Nanobody design review: the C-terminal helices of Olsenella integration host factor

A cysteine sits in the last helix of the target, among alanines and close to leucines and charged side chains from a neighboring helix. The target is an actinobacterial-type integration host factor from Olsenella, or possibly one domain of it, and the binder is a nanobody. Every structure and outcome here is a computed prediction, and none comes from an experiment.

Target sequence: MDNSEYLPKHTTEERVGYLRLAQEARHERAETCRRLKRGEMTVCQFLSARTKVTEGTRLRKLVMSVPGYGVAKAERLLVELGLDGGRRVSSLGPNQRACLVAALD

Starting nanobody: EVQLVESGGGLVQAGGSLRLSCAASGSNVDLFVMRWYRQAPGKQRELVASIIRGFDADYVDSVKGRFTISRDNAENTLYLQMNSLKPEDTAVYYCWDFDMSAGAAAYWGQGTQVTVSS

A model of the two together, with the target as the first chain:
């Protein structure tokens, strides 16, 4: 089977649409993380939202968005929980979500 | 399942000290996040101090410098040393543990009364 087979190119209008959605997602993630950093949103609220943006957020980014958590402290917590910081929130089971809430809220 | 039992509460005059203890028992106790909360009459329960395994303790501003949380891992016991007590510290004090062995669940103690007279 030839995996190099080329998919049809998208129209210019379709490509502009995809770019706009990607920019909107990046803005939404930044805003959500800012609210976490300012204490306007709890980790429990973040995890419960279950949106494309929250579920797609990497664990390192999430923990570092919590007040008081710089890179070193975030990595220590993730190691304590046996979690790789590169994983996305969508990969977390119920117990792992509960542990993060307990530690961070 | 984890059971938490607080002790050390009582009546003390303002400026005095008390040491609260919270003994955790049960099979496969695995203390991860431990906290002290308090609830004064007519008020909501509020966080006082918190300690995550392997991290420095954290405190609410109103008790910083007066209260010290500590843990004894060998005895599965949490302590709260309360110095320079004020009447506004009067409350029922509750121990709280998020335990990693019991399906990652939280447990509460029954509470111990602290009364600070003026």
């Amino acid at each position: 089977m030839d995996n190099s087979e080329y998919l049809p190119k998208h129209t210019t209008e379709e490509r502009v649409g995809y770019l706009r959605l990607a920019q909107e997602a990046r803005h939404e993630r930044a805003e959500t993380c800012r609210r976490l950093k300012r204490g306007e949103m709890t980790v429990c609220q973040f995890l419960s939202a279950r949106t494309k943006v929250t579920e797609g957020t990497r664990l390192r980014k999430l923990v570092m968005s919590v007040p008081g958590y710089g890179v070193a402290k975030a990595e220590r917590l993730l190691v304590e929980l046996g979690l790789d910081g590169g994983r996305r929130v969508s990969s977390l089971g119920p117990n792992q979500r509960a542990c993060l809430v307990a530690a961070l809220d | 399942e984890v059971q938490l039992v607080e002790s050390g509460g009582g009546l003390v005059q303002a400026g005095g000290s008390l040491r609260l203890s919270c003994a955790a028992s049960g099979s496969n106790v695995d203390l991860f996040v431990m906290r002290w909360y308090r609830q004064a009459p007519g008020k909501q329960r509020e966080l006082v101090a918190s300690i995550i395994r392997g991290f420095d303790a954290d405190y609410v501003d109103s008790v910083k410098g007066r209260f010290t949380i500590s843990r004894d891992n060998a005895e599965n016991t949490l302590y709260l040393q309360m110095n320079s007590l004020k009447p506004e510290d009067t409350a029922v004090y509750y121990c709280w543990d998020f335990d990693m062995s019991a399906g990652a669940a939280a447990y509460w103690g029954q509470g111990t009364q602290v009364t600070v007279s003026s």

Numbering runs sequentially along each chain and follows no antibody scheme. In the starting model, the binder's CDR1 and CDR3 loops cover the helix bearing the target's Cys99 and reach its Leu81, while CDR2 lies along its Lys73, Arg76, Leu77 and Glu80. Each candidate is built from and compared with the working design, the best one so far, which at first is the starting nanobody.

When R35Y+F98L is modeled, the complex is severely destabilized, with no reliable pose. In the working design, the binder's Arg35 in CDR1 hydrogen-bonds to the backbone of the target's Ala102, and its Phe98 in CDR3 rests on the target's Ala98, Cys99 and Ala102. Tyrosine may be too rigid to reach that backbone, and leucine covers less surface than a ring. Either could be responsible.

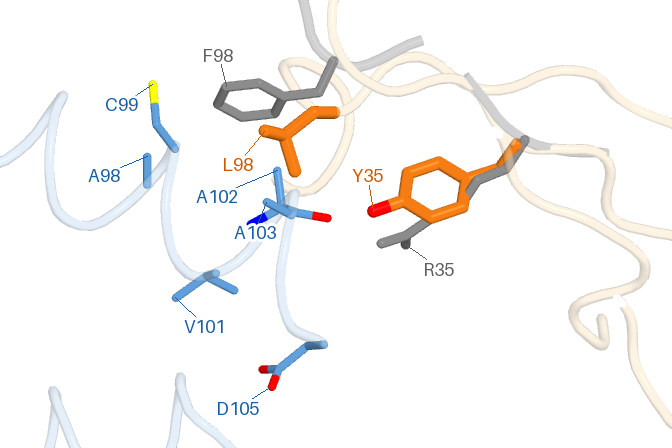
R35Y+F98L overlaid on the earlier pose near the target's Ala98, Cys99 and Ala102, with old side chains gray, new ones orange and target residues blue. These views use one predicted model apiece and draw its polar contacts as dashes; the text goes by what most predictions agree on, which may be fewer bonds.

F55Y+F98L is flagged as probably far looser than the working design, and the model cannot place it with confidence. The binder's Phe55 in CDR2 lies against the target's Lys73, Arg76 and Leu77, where tyrosine adds a hydroxyl that needs water or a partner. The recurrence of F98L casts suspicion on that change without isolating it.

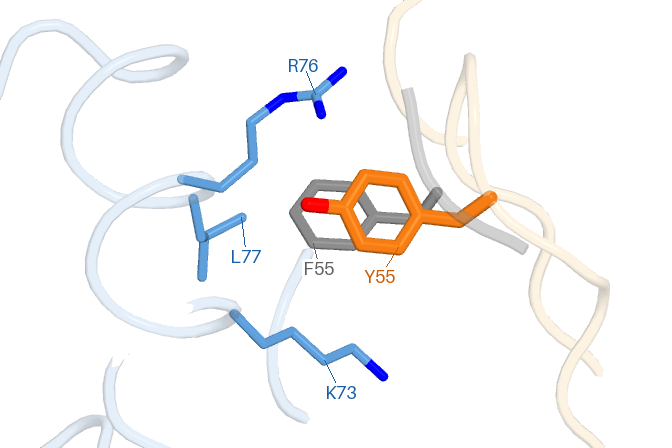
F55Y beside the target's Lys73, Arg76 and Leu77.

For G54P+M100Y, predicted affinity is sharply down. The binder's Gly54 only grazes the target's Arg76, and its Met100 leans on the target's Leu81. Proline restricts the CDR2 backbone, while tyrosine replaces a pliable chain with a broad ring. No dependable pose emerges to show which matters.

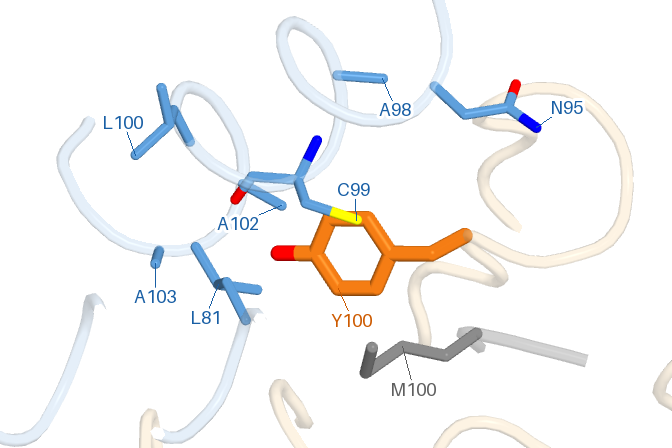
M100Y overlaid on the earlier pose near the target's Leu81, Asn95 and Cys99.

With R35W+R53Q in place, the binder is expected to bind much worse, and its position is unresolved. The binder's Arg53 forms a salt bridge with the target's Glu80, which neutral glutamine cannot do. Tryptophan also puts a bulky ring where the binder's Arg35 reaches the target backbone, so two polar links are at risk together.

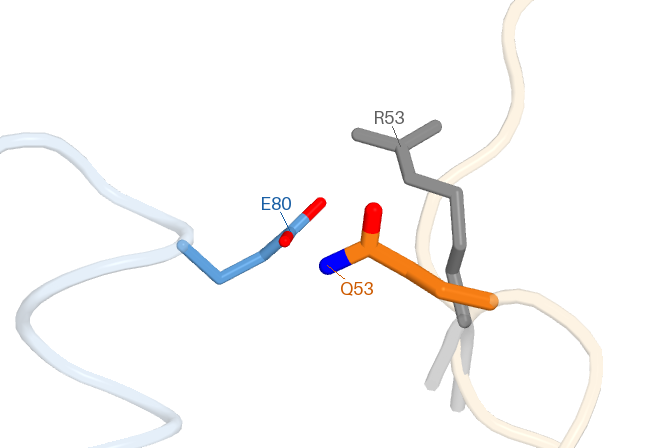
R53Q overlaid on the earlier pose beside the target's Glu80.

The prediction for F98A+G103M is a steep decline from the working design, without a credible pose. Alanine removes the binder's ring from the target's Ala98, Cys99 and Ala102, presumably leaving that nonpolar patch uncovered. Methionine adds bulk where the binder's Gly103 just brushes the target's Asn95.

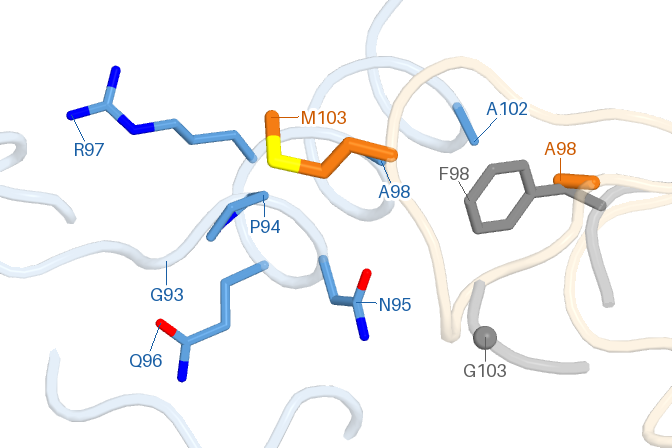
F98A+G103M overlaid on the earlier pose near the target's Asn95, Ala98 and Ala102.

Per the model, binding after G54V+F55K+M100Q+G103A falls a long way. Lysine brings positive charge toward the target's Lys73 and Arg76, and glutamine puts a polar group by its Leu81. Two binder glycines at the rim also lose their flexibility. With no settled pose, these explanations remain untested.

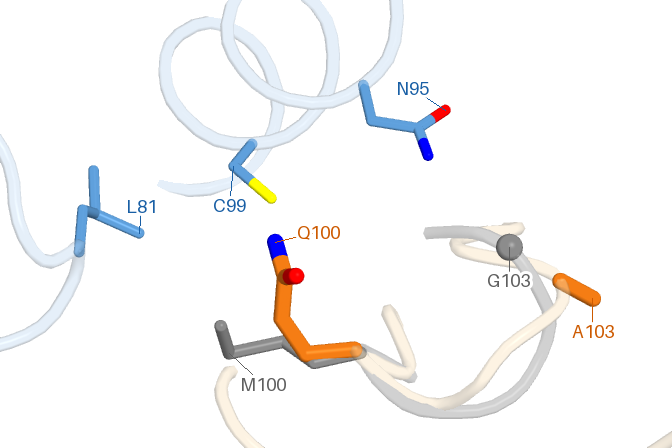
M100Q+G103A overlaid on the earlier pose near the target's Leu81, Asn95 and Cys99.

Modeling R35V+F98P+G103S+A104G greatly destabilizes the complex and leaves the pose uncertain. Valine has no side-chain donor for the backbone of the target's Ala102, and proline is a poor substitute for the binder's Phe98 ring. The other changes alter the CDR3 edge, removing the methyl group that the binder's Ala104 sets against the target's Asn95.

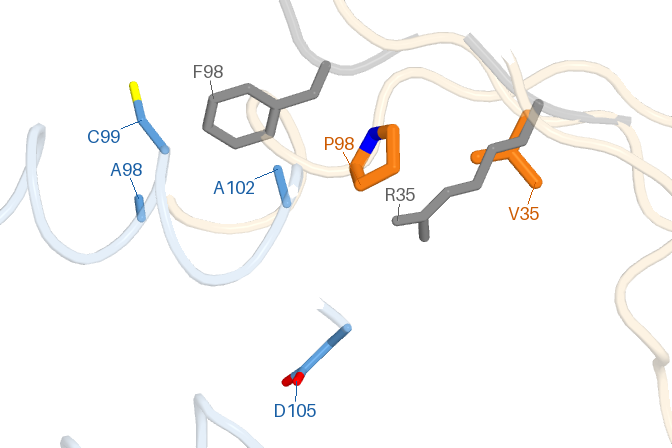
R35V+F98P overlaid on the earlier pose near the target's Ala98, Cys99, Ala102 and Asp105.

F32L+A104P is predicted to be looser than the working design. The binder's Phe32 in CDR1 spans the target's Glu80, Leu81 and Ala103, whereas leucine keeps only Leu81. The binder's new Pro104 touches the target's Cys99 as well as Asn95, and its Gly54 gains a backbone hydrogen bond to the target's Arg76. The lost aromatic coverage seems to outweigh both gains.

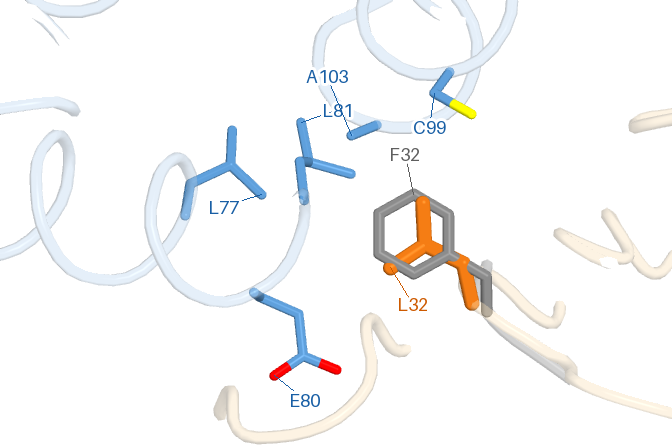
F32L among the target's Glu80, Leu81 and Ala103.

Predicted affinity drops heavily with F32W+R35L+F55Y+F98M, and no trustworthy pose is found. Tryptophan may be too large for the space by the target's Leu81, leucine cannot hydrogen-bond through its side chain, and methionine lacks a flat face for the target's last helix. The binder's Phe55 gains a hydroxyl too, so no single cause stands out.

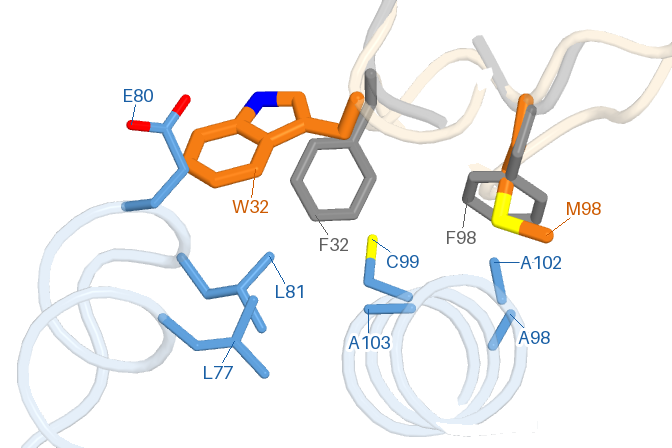
F32W+F98M overlaid on the earlier pose near the target's Leu81, Cys99 and Ala102.

With R35N+G103H, the binder is expected to bind far worse and has no well-defined position. Asparagine can donate hydrogen bonds, but it is uncharged and probably too short to reach the target's Ala102 as arginine does. Histidine could also crowd the target's Asn95.

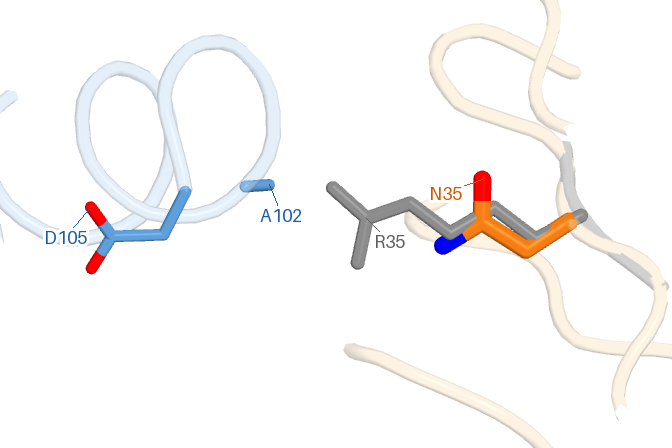
R35N overlaid on the earlier pose near the target's Ala102 and Asp105.

The prediction for N28G+A104P is an improvement over the working design. The binder's position 28 makes no lasting contact before or after, while its Pro104 again extends from the target's Asn95 to Cys99. Proline may add nonpolar surface and stiffen CDR3, though the glycine could help indirectly. This result also points to F32L as the liability in the earlier pairing. Both changes enter the working design.

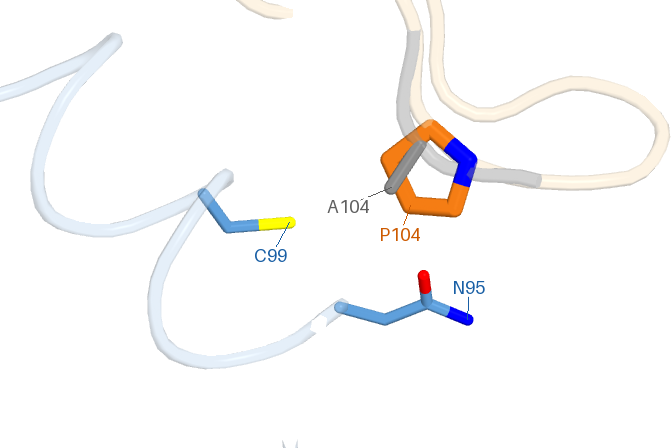
A104P beside the target's Asn95 and Cys99.

Per the model, binding after W96V+F98V moves far downward, and the pose becomes unreliable. The binder's Trp96 lightly touches the target's Ala102, beside the patch under the binder's Phe98. Two short, branched valines probably cannot fill the room these rings occupy against small target side chains.

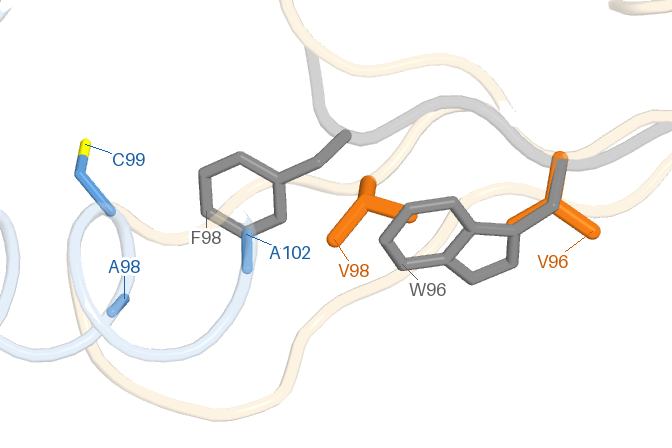
W96V+F98V overlaid on the earlier pose near the target's Ala98, Cys99 and Ala102.

When L31F+R35K+D58N+A106S is modeled, the complex is stabilized. The binder's Lys35 keeps the backbone hydrogen bonds that arginine by now makes to the target's Ala102 and Asp105, consistent with a need for a long, positive donor. The binder's position 58 still only skims the target's Lys73, and its positions 31 and 106 make no steady contact. Its Trp96 settles onto the target's Ala102, while its Phe32 leaves the target's Ala103. These shifts do not clearly explain the gain. All four changes are carried forward.

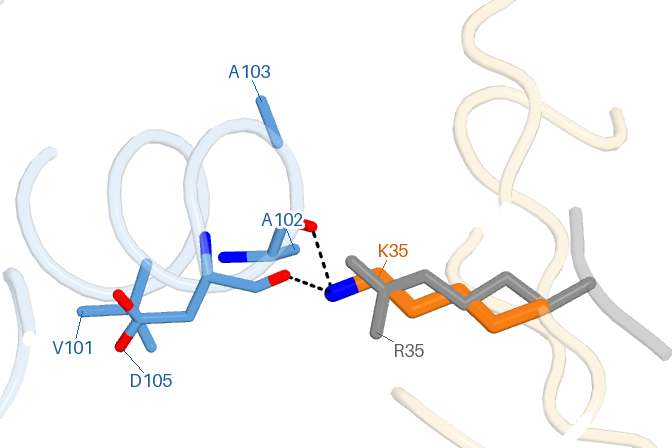
R35K near the target's Ala102, Ala103 and Asp105.

G54D+F55L+N58A+M100F is flagged as probably looser in the model. The binder's Gly54 has a backbone hydrogen bond to the target's Arg76; aspartate loses it and sits near the like-charged Glu80. The binder's Leu55 keeps the target's Arg76 and Leu77 but loses Lys73, as does the binder's Ala58. The binder's Phe100 meets the target's Cys99, as methionine now does, and its Pro104 adds the target's Ala98. Repulsion and thinner CDR2 packing are the likeliest costs.

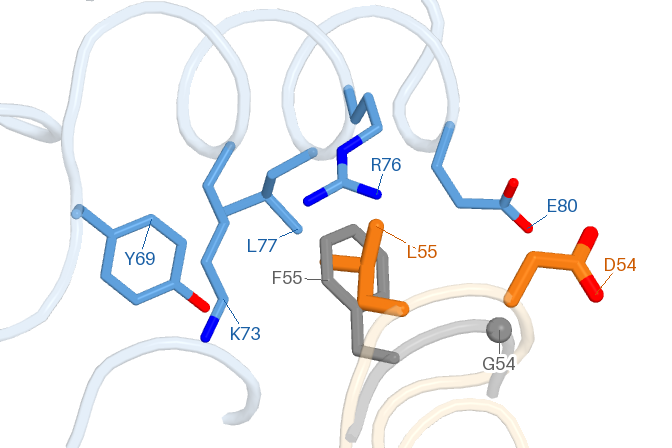
G54D+F55L near the target's Lys73, Arg76, Leu77 and Glu80.

For K35R+F55L+F98P+P104V, predicted affinity is far down, with no convincing pose. Arginine has already supported a pose at the binder's position 35, making it a weaker suspect. The other changes remove rings from the target's Lys73 to Leu77 stretch, its Cys99 patch and its Asn95. Once more, a severe loss accompanies replacement of the binder's Phe98.

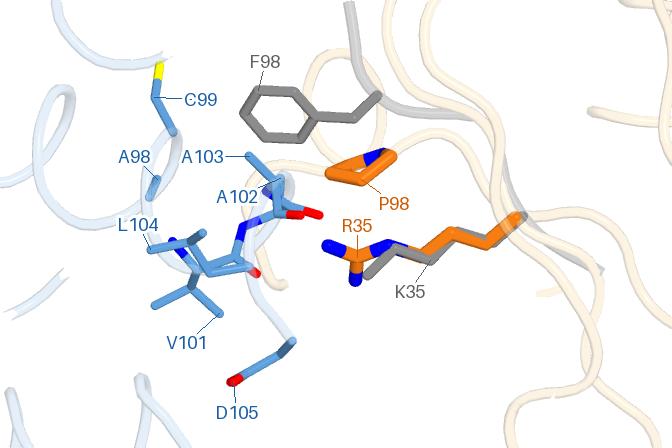
K35R+F98P overlaid on the earlier pose near the target's Ala98, Cys99, Ala102 and Asp105.

With I52V+G54S+D56N+A57P in place, the binder is expected to bind better. Its Asp56 has no steady contact, but Asn56 packs against the target's Tyr69 and Lys73, hydrogen-bonding to the tyrosine and to the lysine's backbone. The binder's Pro57 adds a bond from its own backbone to that lysine, and its Val52 reaches the target's Leu77 as well as Ala103.

The binder's Phe32 also gains the target's Cys99 and Ala103, and its Arg53 packs against the target's Glu80. In exchange, binder position 54 loses its bond to the target's Arg76, and the binder's Phe55 leaves the target's Lys73 and Leu77. CDR2 appears to reseat as a unit, helped perhaps by an amide that can donate hydrogen bonds where aspartate cannot. All four changes join the working design.

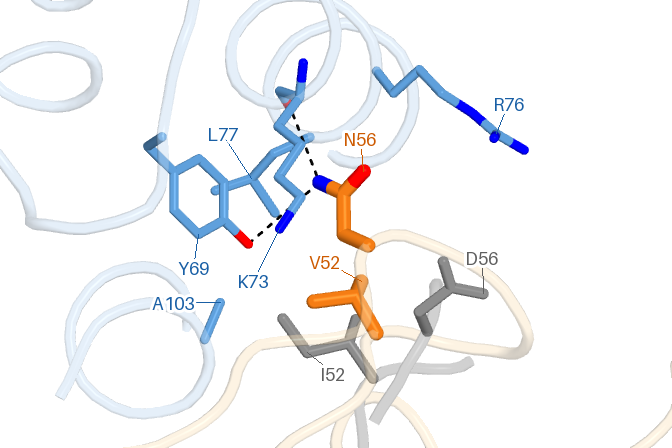
I52V+D56N near the target's Tyr69, Lys73, Leu77 and Ala103.

The prediction for V29I+A102P is a large decline, although neither binder position steadily touches the target before or after. The binder's Asn56 loses its hydrogen bond to the target's Tyr69, its Val52 leaves the target's Leu77, and its Phe32 leaves the target's Ala103. Its Phe55 returns to the target's Lys73 and Leu77. A proline here may reshape CDR3 and shift the whole interface.

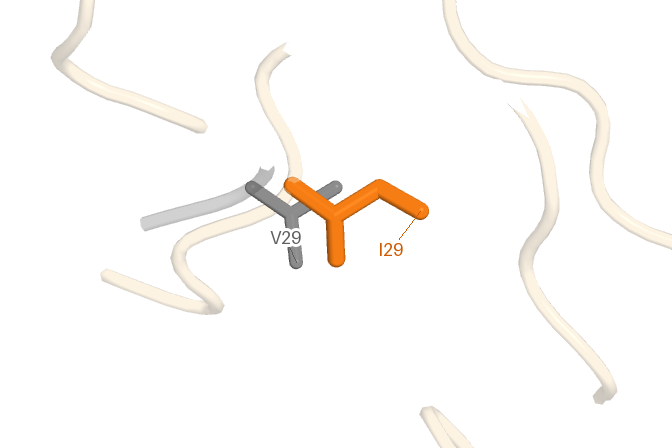
V29I, with no target residue close enough to be drawn.

Per the model, binding after K35R+V52I+N56D+N58D moves downward. The binder's Asp56 forfeits all the contacts with the target's Tyr69 and Lys73, its Ile52 loses the target's Leu77, and its Pro57 loses its backbone bond. Its Asp58 trades a hydrogen bond to the backbone of the target's Pro67 for a salt bridge with the target's Lys73. The binder's Arg35 adds a bond to the target's Ala103 backbone, and its Ser54 and Phe55 resume earlier CDR2 contacts. These gains apparently do not repay the lost network around the target's Tyr69.

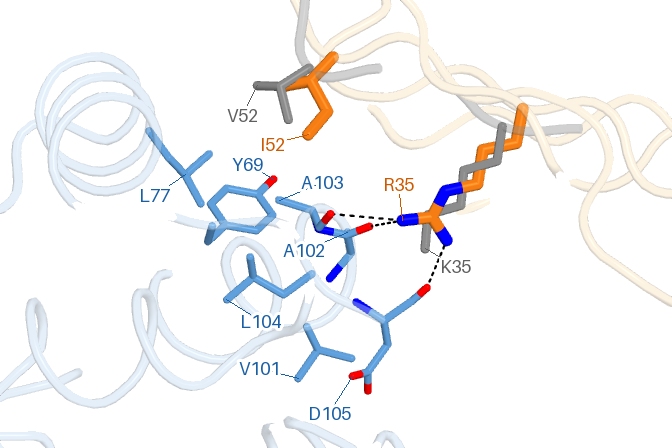
K35R+V52I near the target's Leu77, Ala102, Ala103 and Asp105.

When V29I+S101K is modeled, the complex is essentially unaffected. Neither binder position holds a contact with the target, though the binder's Phe32 picks up the target's Leu77. V29I seems tolerated here, which makes A102P the likelier cause of the earlier decline. The working design stays as it is.

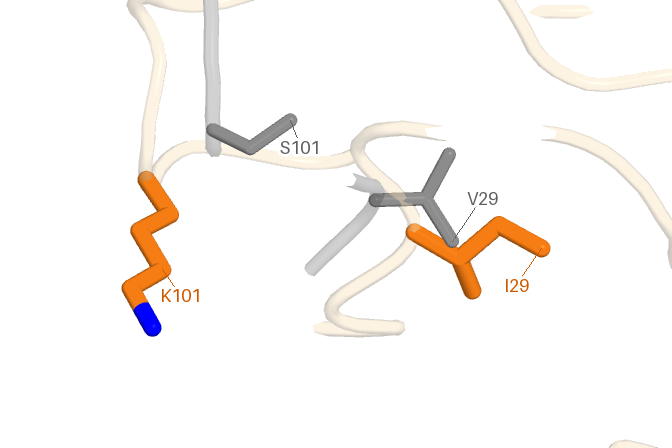
V29I+S101K, with no target residue close enough to be drawn.

The best design overall therefore carries N28G+L31F+R35K+I52V+G54S+D56N+A57P+D58N+A104P+A106S. It is predicted to bind far better than the start, with a confidently modeled interface.

Final nanobody: EVQLVESGGGLVQAGGSLRLSCAASGSGVDFFVMKWYRQAPGKQRELVASIVRSFNPNYVDSVKGRFTISRDNAENTLYLQMNSLKPEDTAVYYCWDFDMSAGPASYWGQGTQVTVSS

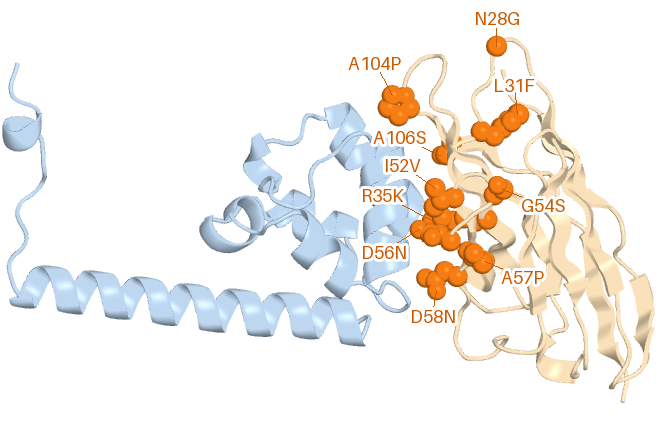
The whole final complex, with the target pale blue, the binder pale orange and side chains that differ from the start as orange spheres.

The predictions favor aromatic cover for the target's small and nonpolar side chains: the binder's Phe98 over Ala98, Cys99 and Ala102, and its Phe32 over Leu81, Cys99 and Ala103. Every candidate replacing Phe98 fares far worse, though none changes it alone. The binder's Val33, Trp96, Met100 and Pro104 complete the packing on the target's last helix. A long, positive side chain at binder position 35, lysine in the best design, suits the backbone of the target's Ala102 and Asp105.

In CDR2, the predictions favor Arg53 and Phe55 against the target's Glu80 and Arg76, a compact Val52 against its Leu77, and Asn56, Pro57 and Asn58 hydrogen-bonding to its Tyr69, Lys73 and Pro67. With the caution that all changes come in groups, the models argue against shrinking the binder's contacting rings, putting short or ring-bearing side chains at its position 35, placing acids at its positions 54 and 56, or introducing proline at its position 102.